Reshaping a nanobody against a bacterial arylesterase

The target was an arylesterase from Pseudomonadota, possibly one domain of the full protein. The site combined helices and neighbouring loops, and the binder was a nanobody of 117 residues.

Target sequence: MFLKTSDAELLVTSYGDSPRTIVAHGGWVGSGELWAAPFERLSQSWRTVTYDHRGTGATRHSAPAITFDLLVGDLFRVLDALNIDTCVLAAESMGAMVALEAALRHPERFTGLVIVGGRYSGARTPARDRLVAGCRADFRATMEAFVNACTPEADCEAERAWGKLIVNRSNAVEAVQLMECVDGVDLESRLASITLPTLVLHGRQDVIAPLASSERLVELVAGSKLVVAEDAGHVPTVTRPNWVASEINAFFATPA

Starting nanobody: DVQLVESGGGVVQPGGSLRLSCVASGYLSDLLIVGWYRQAPGKEREKVAHIYFFGDLDYADSAKGRFTISRDESKNTVYLQMNSLRPEDTAAYYCRALTFLSFRTYWGQGTLVTVSS

The predicted pose of the binder on its target:
């Protein structure tokens, strides 16, 4: 369905009818489709919700620029429109910054967190600036190179091709705005105040975000758990969906 | 088309320091990962330290607290500062780069570090 707000039409996809709800945020230019495969598996025992954030997938908006506050605000607009009082919140990569900020602002809306290959800082680097420049110069080539980097797994040609379709639904202008909107965001000093049950998933072969970043997150968030897939890269939601679904179910298991 | 040339290896006493340099012939900013590996005689090549695309640093357990990786974009150079060296750090040290656009791995020729009393 499309959820209409004052300045956006958000594509929202929901399956399952469990009283337990899990909601996912995509990554940089990765729409809710990043979560389609693991959430198909989870829909047997969860109410699953994904949505395309501004600049991704089928979502349309009229804001003059994508801002971090708009991304965080849209998450709550989705929760409110679907009458979700509390949920587990999942996010991938740069979407982790949105999810963590949401949990810091309104911890009462969440019963747990799932972070996959997360980024926690908007510090600018020369490499980040060249990624932005690449998007402006040749968006498609830059996105295909980025997906190749996200998916180093030898056995994932179909998943890699799917990832390329996902990111190419975005465009140079909005991809740049999405990267720029987290410039200067720094969550590290505030993460210790999170007391939510937190599952952190990371691929050992991730060449975008190092495992050390997830190790740091679990040092700061009391009661969190890190699980590493030895044979996965940056986007195990796409390349290892059975593993992702299984780890989520195990971590949030209800006693028999 | 990235060429990597290491330098700065040599013989040093235990507890000493060395700084390794890796000069790249291509753009450092085109790299997903750049870093250092080492291979001791009779052992497999192992990671020492990486710099990731967004600037995050990653160290092997054996390097933490003693070694520091850094880069100077203006010189197309990656450094490994090695302090408190031990005999078990004796190895050939290799620079490695993984490029962003072509997704290819490049290795330098290696520089020898010997730690002996």
């Amino acid at each position: 369905m499309f959820l209409k707000t004052s300045d956006a039409e958000l594509l929202v996809t929901s399956y399952g009818d469990s009283p337990r709800t899990i909601v996912a945020h995509g990554g940089w230019v990765g729409s809710g489709e990043l979560w389609a495969a693991p959430f198909e598996r989870l829909s047997q025992s969860w109410r699953t919700v994904t949505y395309d954030h501004r600049g991704t997938g089928a979502t349309r908006h009229s804001a003059p620029a994508i801002t971090f506050d708009l991304l965080v605000g849209d998450l709550f607009r989705v929760l409110d429109a679907l009458n979700i009082d509390t949920c587990v919140l999942a996010a991938e990569s740069m979407g982790a910054m949105v999810a963590l900020e949401a949990a810091l602002r309104h911890p009462e809306r969440f019963t747990g967190l799932v972070i996959v290959g997360g980024r926690y800082s908007g510090a600018r680097t020369p490499a980040r600036d060249r990624l932005v420049a690449g998007c402006r110069a040749d968006f498609r080539a830059t996105m295909e190179a980025f997906v190749n980097a996200c998916t180093p797994e030898a056995d994932c040609e179909a998943e890699r091709a799917w990832g390329k379709l996902i990111v190419n639904r975005s465009n140079a202008v909005e991809a740049v705005q999405l990267m720029e909107c987290v410039d200067g965001v720094d969550l590290e000093s505030r993460l210790a105040s999170i007391t939510l049950p937190t599952l952190v998933l990371h691929g050992r072969q991730d060449v975008i975000a190092p495992l050390a970043s997830s190790e740091r997150l679990v040092e700061l968030v009391a009661g969190s758990k890190l699980v590493v897939a030895e044979d996965a890269g940056h986007v195990p939601t796409v390349t290892r969906p059975n593993w992702v679904a299984s780890e989520i179910n195990a971590f949030f298991a209800t006693p028999a | 088309d990235v060429q990597l040339v290491e330098s700065g290896g040599g013989v040093v006493q235990p507890g000493g320091s060395l700084r390794l340099s890796c000069v790249a012939s291509g753009y450092l900013s085109d790299l997903l990962i750049v870093g250092w590996y080492r291979q001791a005689p009779g052992k497999e090549r192992e990671k020492v330290a990486h710099i990731y695309f967004f600037g995050d640093l990653d160290y092997a357990d054996s390097a933490k607290g003693r070694f520091t990786i850094s880069r100077d974009e203006s010189k197309n150079t990656v450094y490994l500062q090695m302090n408190s060296l031990r005999p078990e750090d004796t190895a050939a040290y290799y620079c490695r780069a993984l490029t962003f656009l072509s997704f290819r791995t490049y290795w330098g020729q290696g520089t020898l570090v010997t730690v002996s009393s």

Residues are numbered sequentially along each chain, without an antibody scheme, and every mutation was in the nanobody. All structures and binding effects here came from computation rather than experiment. The starting nanobody could not be placed on the enzyme with confidence.

The first step, Phe103→Gln in CDR3, was predicted to strengthen binding. The nanobody now had a defined position, with the glutamine hydrogen bonding to the backbone of target Ala145 and resting against Asn148 and Ala149. A phenyl ring cannot make that bond, so the amide may have supplied an anchor. This design became the current lead.

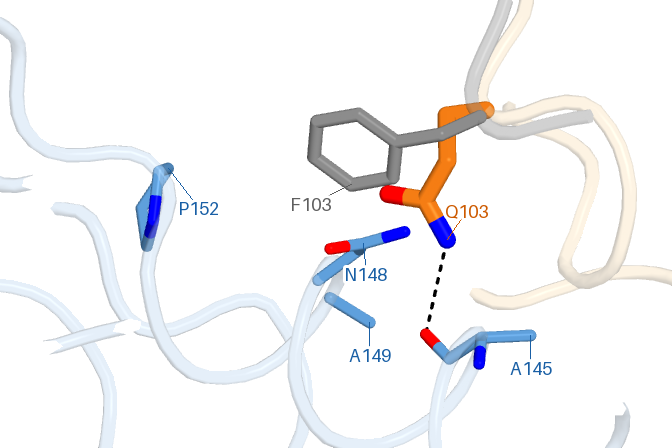
Phe103→Gln, with the old side chain gray, the new one orange, and target Ala145, Asn148, Ala149 and Pro152 blue. Each close-up shows one of several predicted models, with close polar atoms joined by dashes; the discussion ignores those that don't recur across predictions.

Within CDR1, Leu32→Val sharply decreased the computed affinity. Leucine had lain against target Ala149 and Val207, and with valine no reliable complex emerged. Being a carbon shorter, valine probably could not span the two. The current lead kept its leucine.

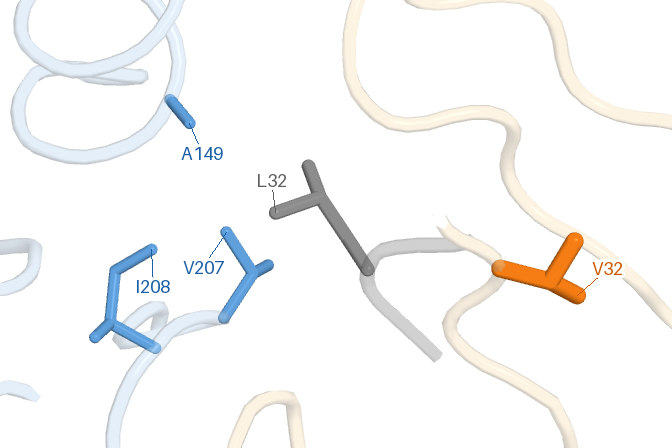
Leu32→Val overlaid on the earlier pose, near target Ala149, Val207 and Ile208.

Leu32→Lys was worth a look, because it badly impaired modelled binding. The nanobody again lost its defined position. Lysine had the length to reach target Ala149 and Val207, but presumably paid for bringing a charge against these nonpolar side chains.

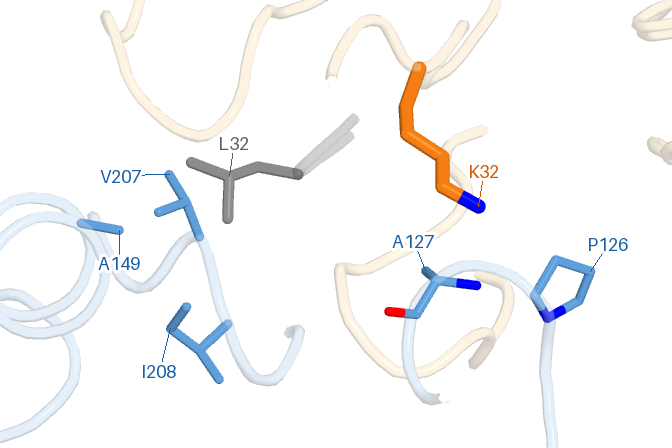
Leu32→Lys overlaid on the earlier pose, near target Ala127, Ala149 and Val207.

Leu32→Trp was predicted to weaken binding greatly. Tryptophan is hydrophobic, yet it too gave no convincing complex. Taken together, the three replacements suggested that the space by target Ala149 and Val207 selected for size and shape as well as nonpolar character, and Leu32 stayed.

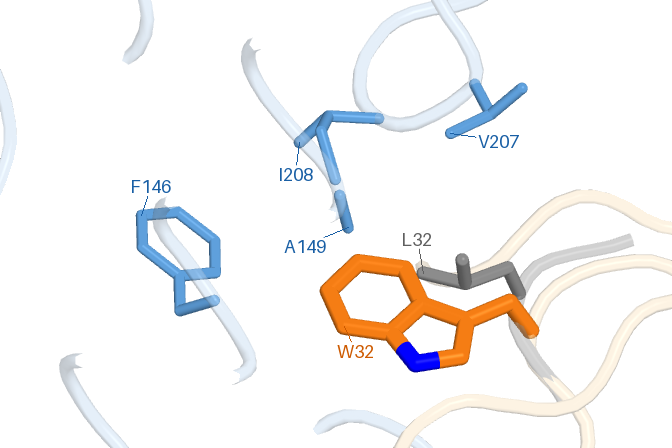
Leu32→Trp beside target Phe146, Ala149, Val207 and Ile208.

Within CDR2, Phe53→Leu greatly increased the predicted affinity and was carried forward. Phenylalanine had contacted target Ala127 and Leu131, whereas leucine retained only Ala127. The contacts alone did not explain the gain, though a smaller hydrophobic side chain may have let the loop settle more comfortably against the helix.

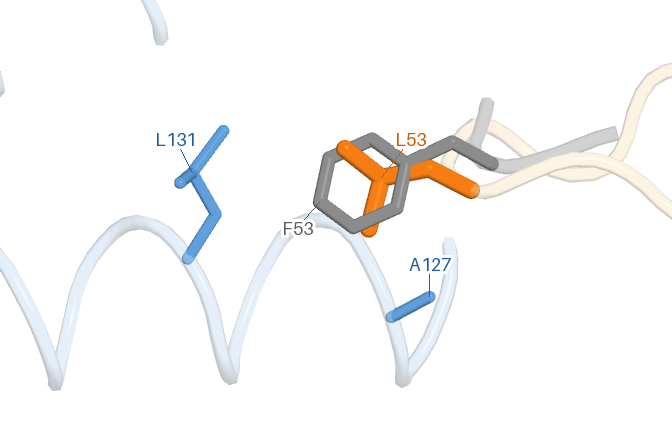
Phe53→Leu beside target Ala127 and Leu131.

Leu53→Gln + Asp56→Val severely impaired computed binding relative to the new lead and was dropped. The leucine had met target Ala127 and the aspartate target Pro210, but afterwards the docking was uncertain. A polar amide may have suited the alanine poorly, or the branched valine may have strained CDR2; the pairing left the cause open.

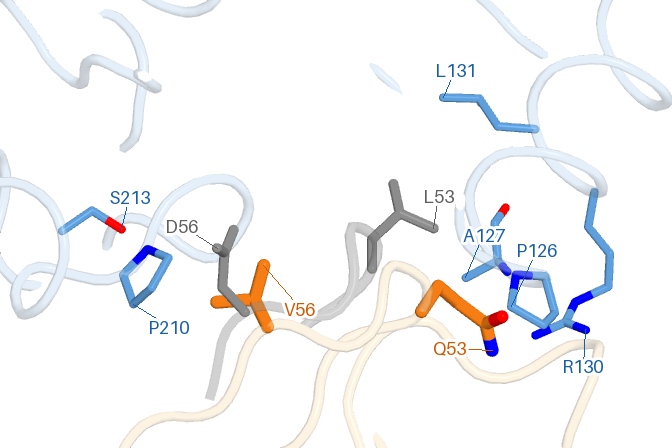
Leu53→Gln + Asp56→Val overlaid on the earlier pose, near target Ala127, Leu131 and Pro210.

The prediction for Gly55→Ser + Asp56→Tyr was much weaker binding. In the current lead, the glycine grazed target Thr125 and the aspartate leaned on target Pro210, while the variant found no settled orientation. Both mutations added bulk, which could have crowded the loop, but neither could be blamed alone. Neither was kept.

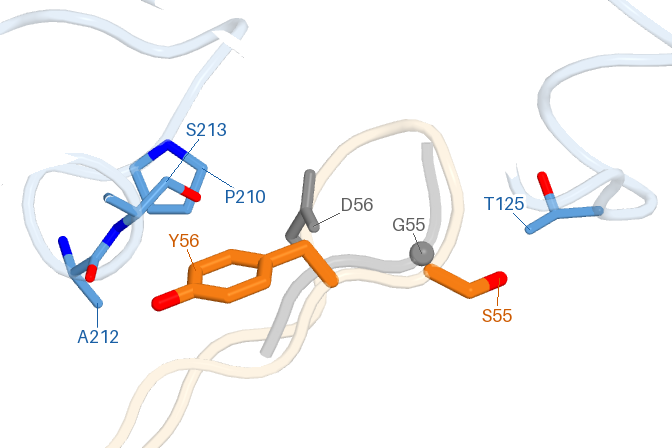
Gly55→Ser + Asp56→Tyr overlaid on the earlier pose, near target Thr125, Pro210, Ala212 and Ser213.

In CDR3, Phe100→Gln lowered the expected affinity steeply. The ring had covered a largely nonpolar patch formed by target Leu131, Thr142, Ala145 and Phe146, and without it the complex was poorly defined. The same exchange had helped at binder position 103, but here a small polar amide probably could not replace broad hydrophobic packing. Phe100 remained.

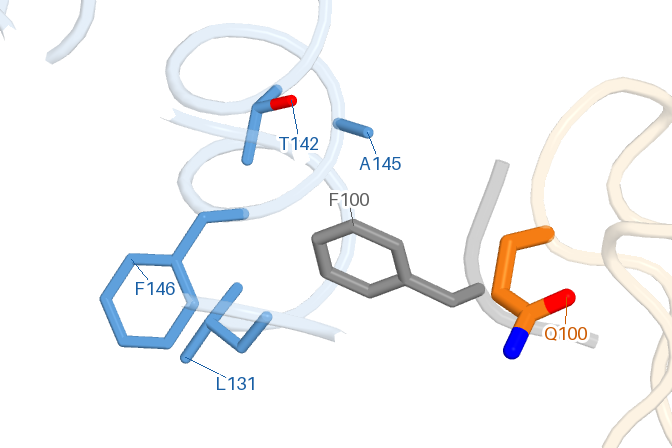
Phe100→Gln overlaid on the earlier pose, near target Leu131, Thr142, Ala145 and Phe146.

Tyr52→His deserved attention, because it strongly impaired predicted binding. Tyrosine had stretched along target Val207, Ala209 and Pro210, whereas histidine yielded no dependable placement. Its smaller, more polar ring was probably a poor cover for that hydrophobic loop, and the current lead was unchanged.

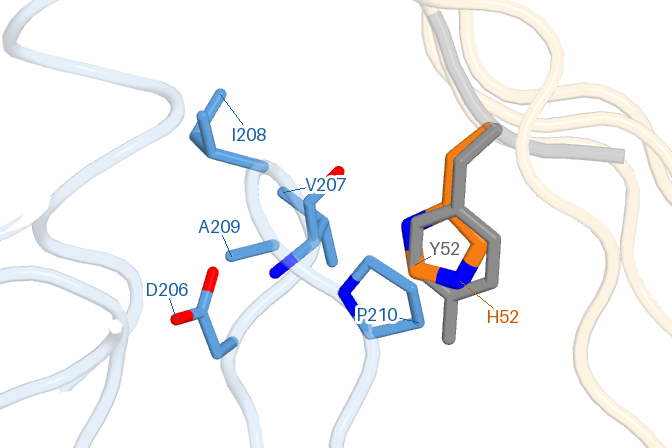
Tyr52→His beside the target loop from Asp206 to Pro210.

Gly55→Leu was computed to weaken binding greatly and was set aside. Glycine had only brushed target Thr125, yet replacing it left the nanobody without a clear position. There may have been no room for a side chain, or the turn may have needed backbone angles that glycine adopts most easily.

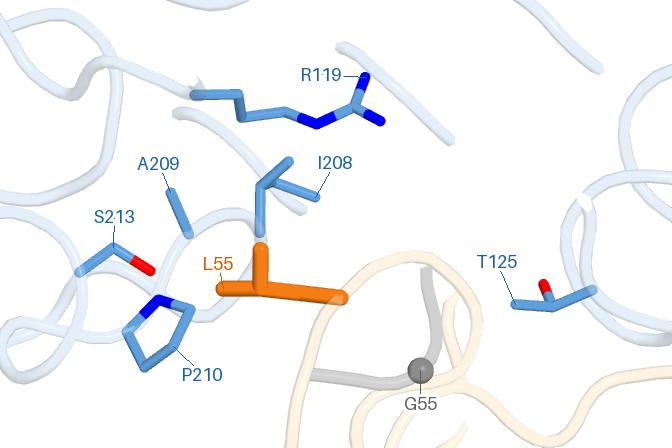
Gly55→Leu overlaid on the earlier pose, near target Arg119, Thr125, Ile208 and Pro210.

Within CDR2, Tyr52→Gly + Phe54→Val caused a large fall in modelled affinity. The tyrosine had covered target Val207, Ala209 and Pro210, and the phenylalanine had nestled among target Arg119, Arg128, Leu131 and Met179. No credible complex remained, probably because so much packing surface was removed, although the two effects could not be separated. The current lead retained both rings.

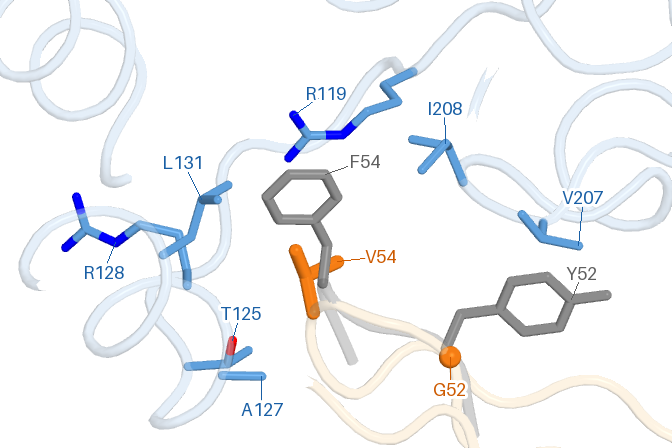
Tyr52→Gly + Phe54→Val overlaid on the earlier pose, near target Arg119, Arg128, Leu131 and Val207.

Ser29→Ala + Leu101→Arg was worth a look, because it improved predicted binding. In CDR1, alanine preserved the backbone hydrogen bond that serine had made to target Arg130 and added packing against that residue. In CDR3, arginine exchanged leucine's glancing contact with target Ala145 for a hydrogen bond to target Thr142. Either could have produced the gain, and both entered the current lead.

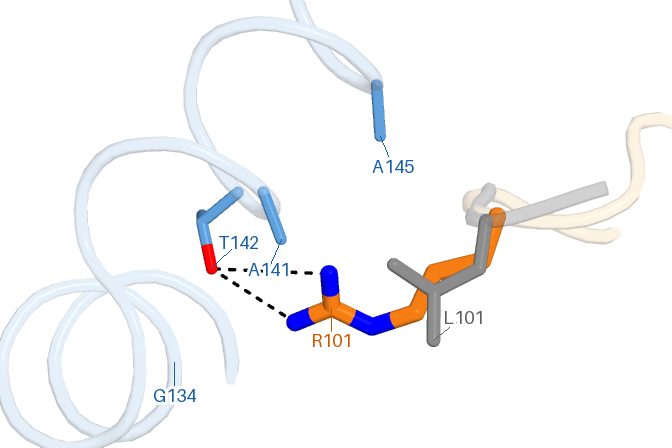
Leu101→Arg beside target Gly134, Ala141, Thr142 and Ala145.

Asp30→Pro was predicted to strengthen binding and was retained. Aspartate had scarcely reached target Arg130, whereas proline sat against Ala127, Arg130 and Leu131 on that helix. Its nonpolar ring probably suited this surface and may also have stiffened CDR1. The gain came despite losses elsewhere, as binder Asp58 left target Pro210 and binder Arg101 gave up its hydrogen bond to target Thr142.

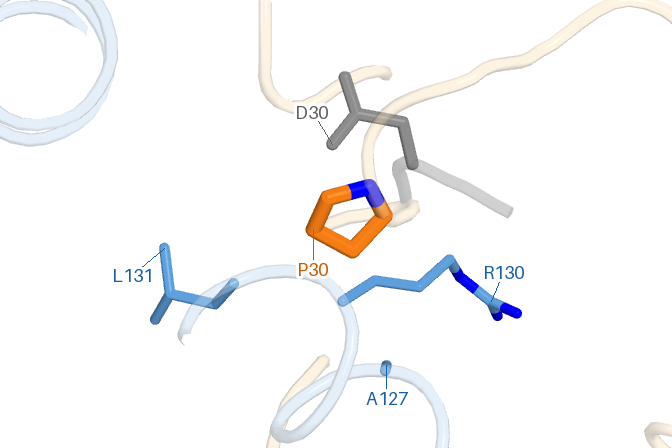
Asp30→Pro beside target Ala127, Arg130 and Leu131.

Across CDR1 and CDR2, Tyr27→Thr + Gly55→Leu sharply decreased the computed affinity and was discarded. The original residues had made only faint contact with target Arg130 and Thr125, respectively, yet the variant could not be placed reliably. Gly55→Leu had already been damaging alone and may have sufficed here, so the step said little about threonine.

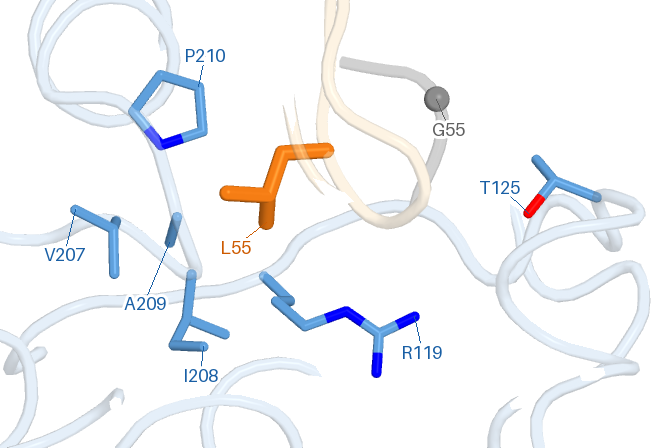
Gly55→Leu overlaid on the earlier pose, near target Arg119, Thr125, Val207 and Ile208.

Gly55→Leu, made by itself in the current lead, severely impaired modelled binding. A complex in which glycine skimmed target Thr125 again gave way to an uncertain arrangement. The mutations gained at binder positions 29, 30 and 101 had apparently made leucine no easier to accommodate, and glycine stayed.

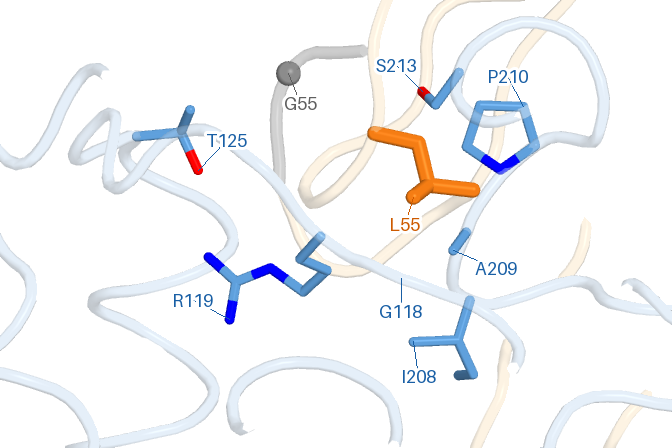
Gly55→Leu overlaid on the earlier pose, near target Gly118, Arg119, Thr125 and Ser213.

The best design overall carried Ser29→Ala + Asp30→Pro + Phe53→Leu + Leu101→Arg + Phe103→Gln. It was predicted to bind far better than the starting nanobody, through a confidently modelled interface.

Final nanobody: DVQLVESGGGVVQPGGSLRLSCVASGYLAPLLIVGWYRQAPGKEREKVAHIYLFGDLDYADSAKGRFTISRDESKNTVYLQMNSLRPEDTAAYYCRALTFRSQRTYWGQGTLVTVSS

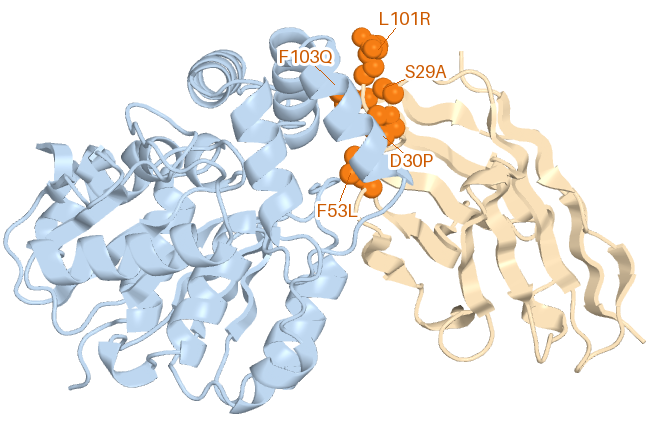
The whole final complex, with the target pale blue, the nanobody pale orange, and side chains that differ from the start as orange spheres.

The predictions favored a mostly hydrophobic interface carried by three aromatic binder residues: Tyr52 along target Val207, Ala209 and Pro210; Phe54 among target Arg119, Arg128, Leu131, Met179 and Ile208; and Phe100 over target Leu131, Thr142, Ala145 and Phe146. Around these they favored aliphatic side chains of moderate size, with binder Leu32 on target Ala149, and binder Pro30 and Leu53 on the helix bearing target Ala127. Binder Ile33 and Leu98, which were never varied, added packing on target Val207.

Polar groups appeared to fit where they had partners, most clearly binder Gln103 at the backbone of target Ala145. In the final model, the backbone of binder Leu53 also hydrogen bonded to target Thr125, and framework Glu73 formed an untested salt bridge with target Arg130. Within the binder, the predictions argued against shortening, charging or enlarging Leu32, putting smaller polar side chains in place of Tyr52 or Phe100, and adding bulk at Gly55, however slight its contact looked.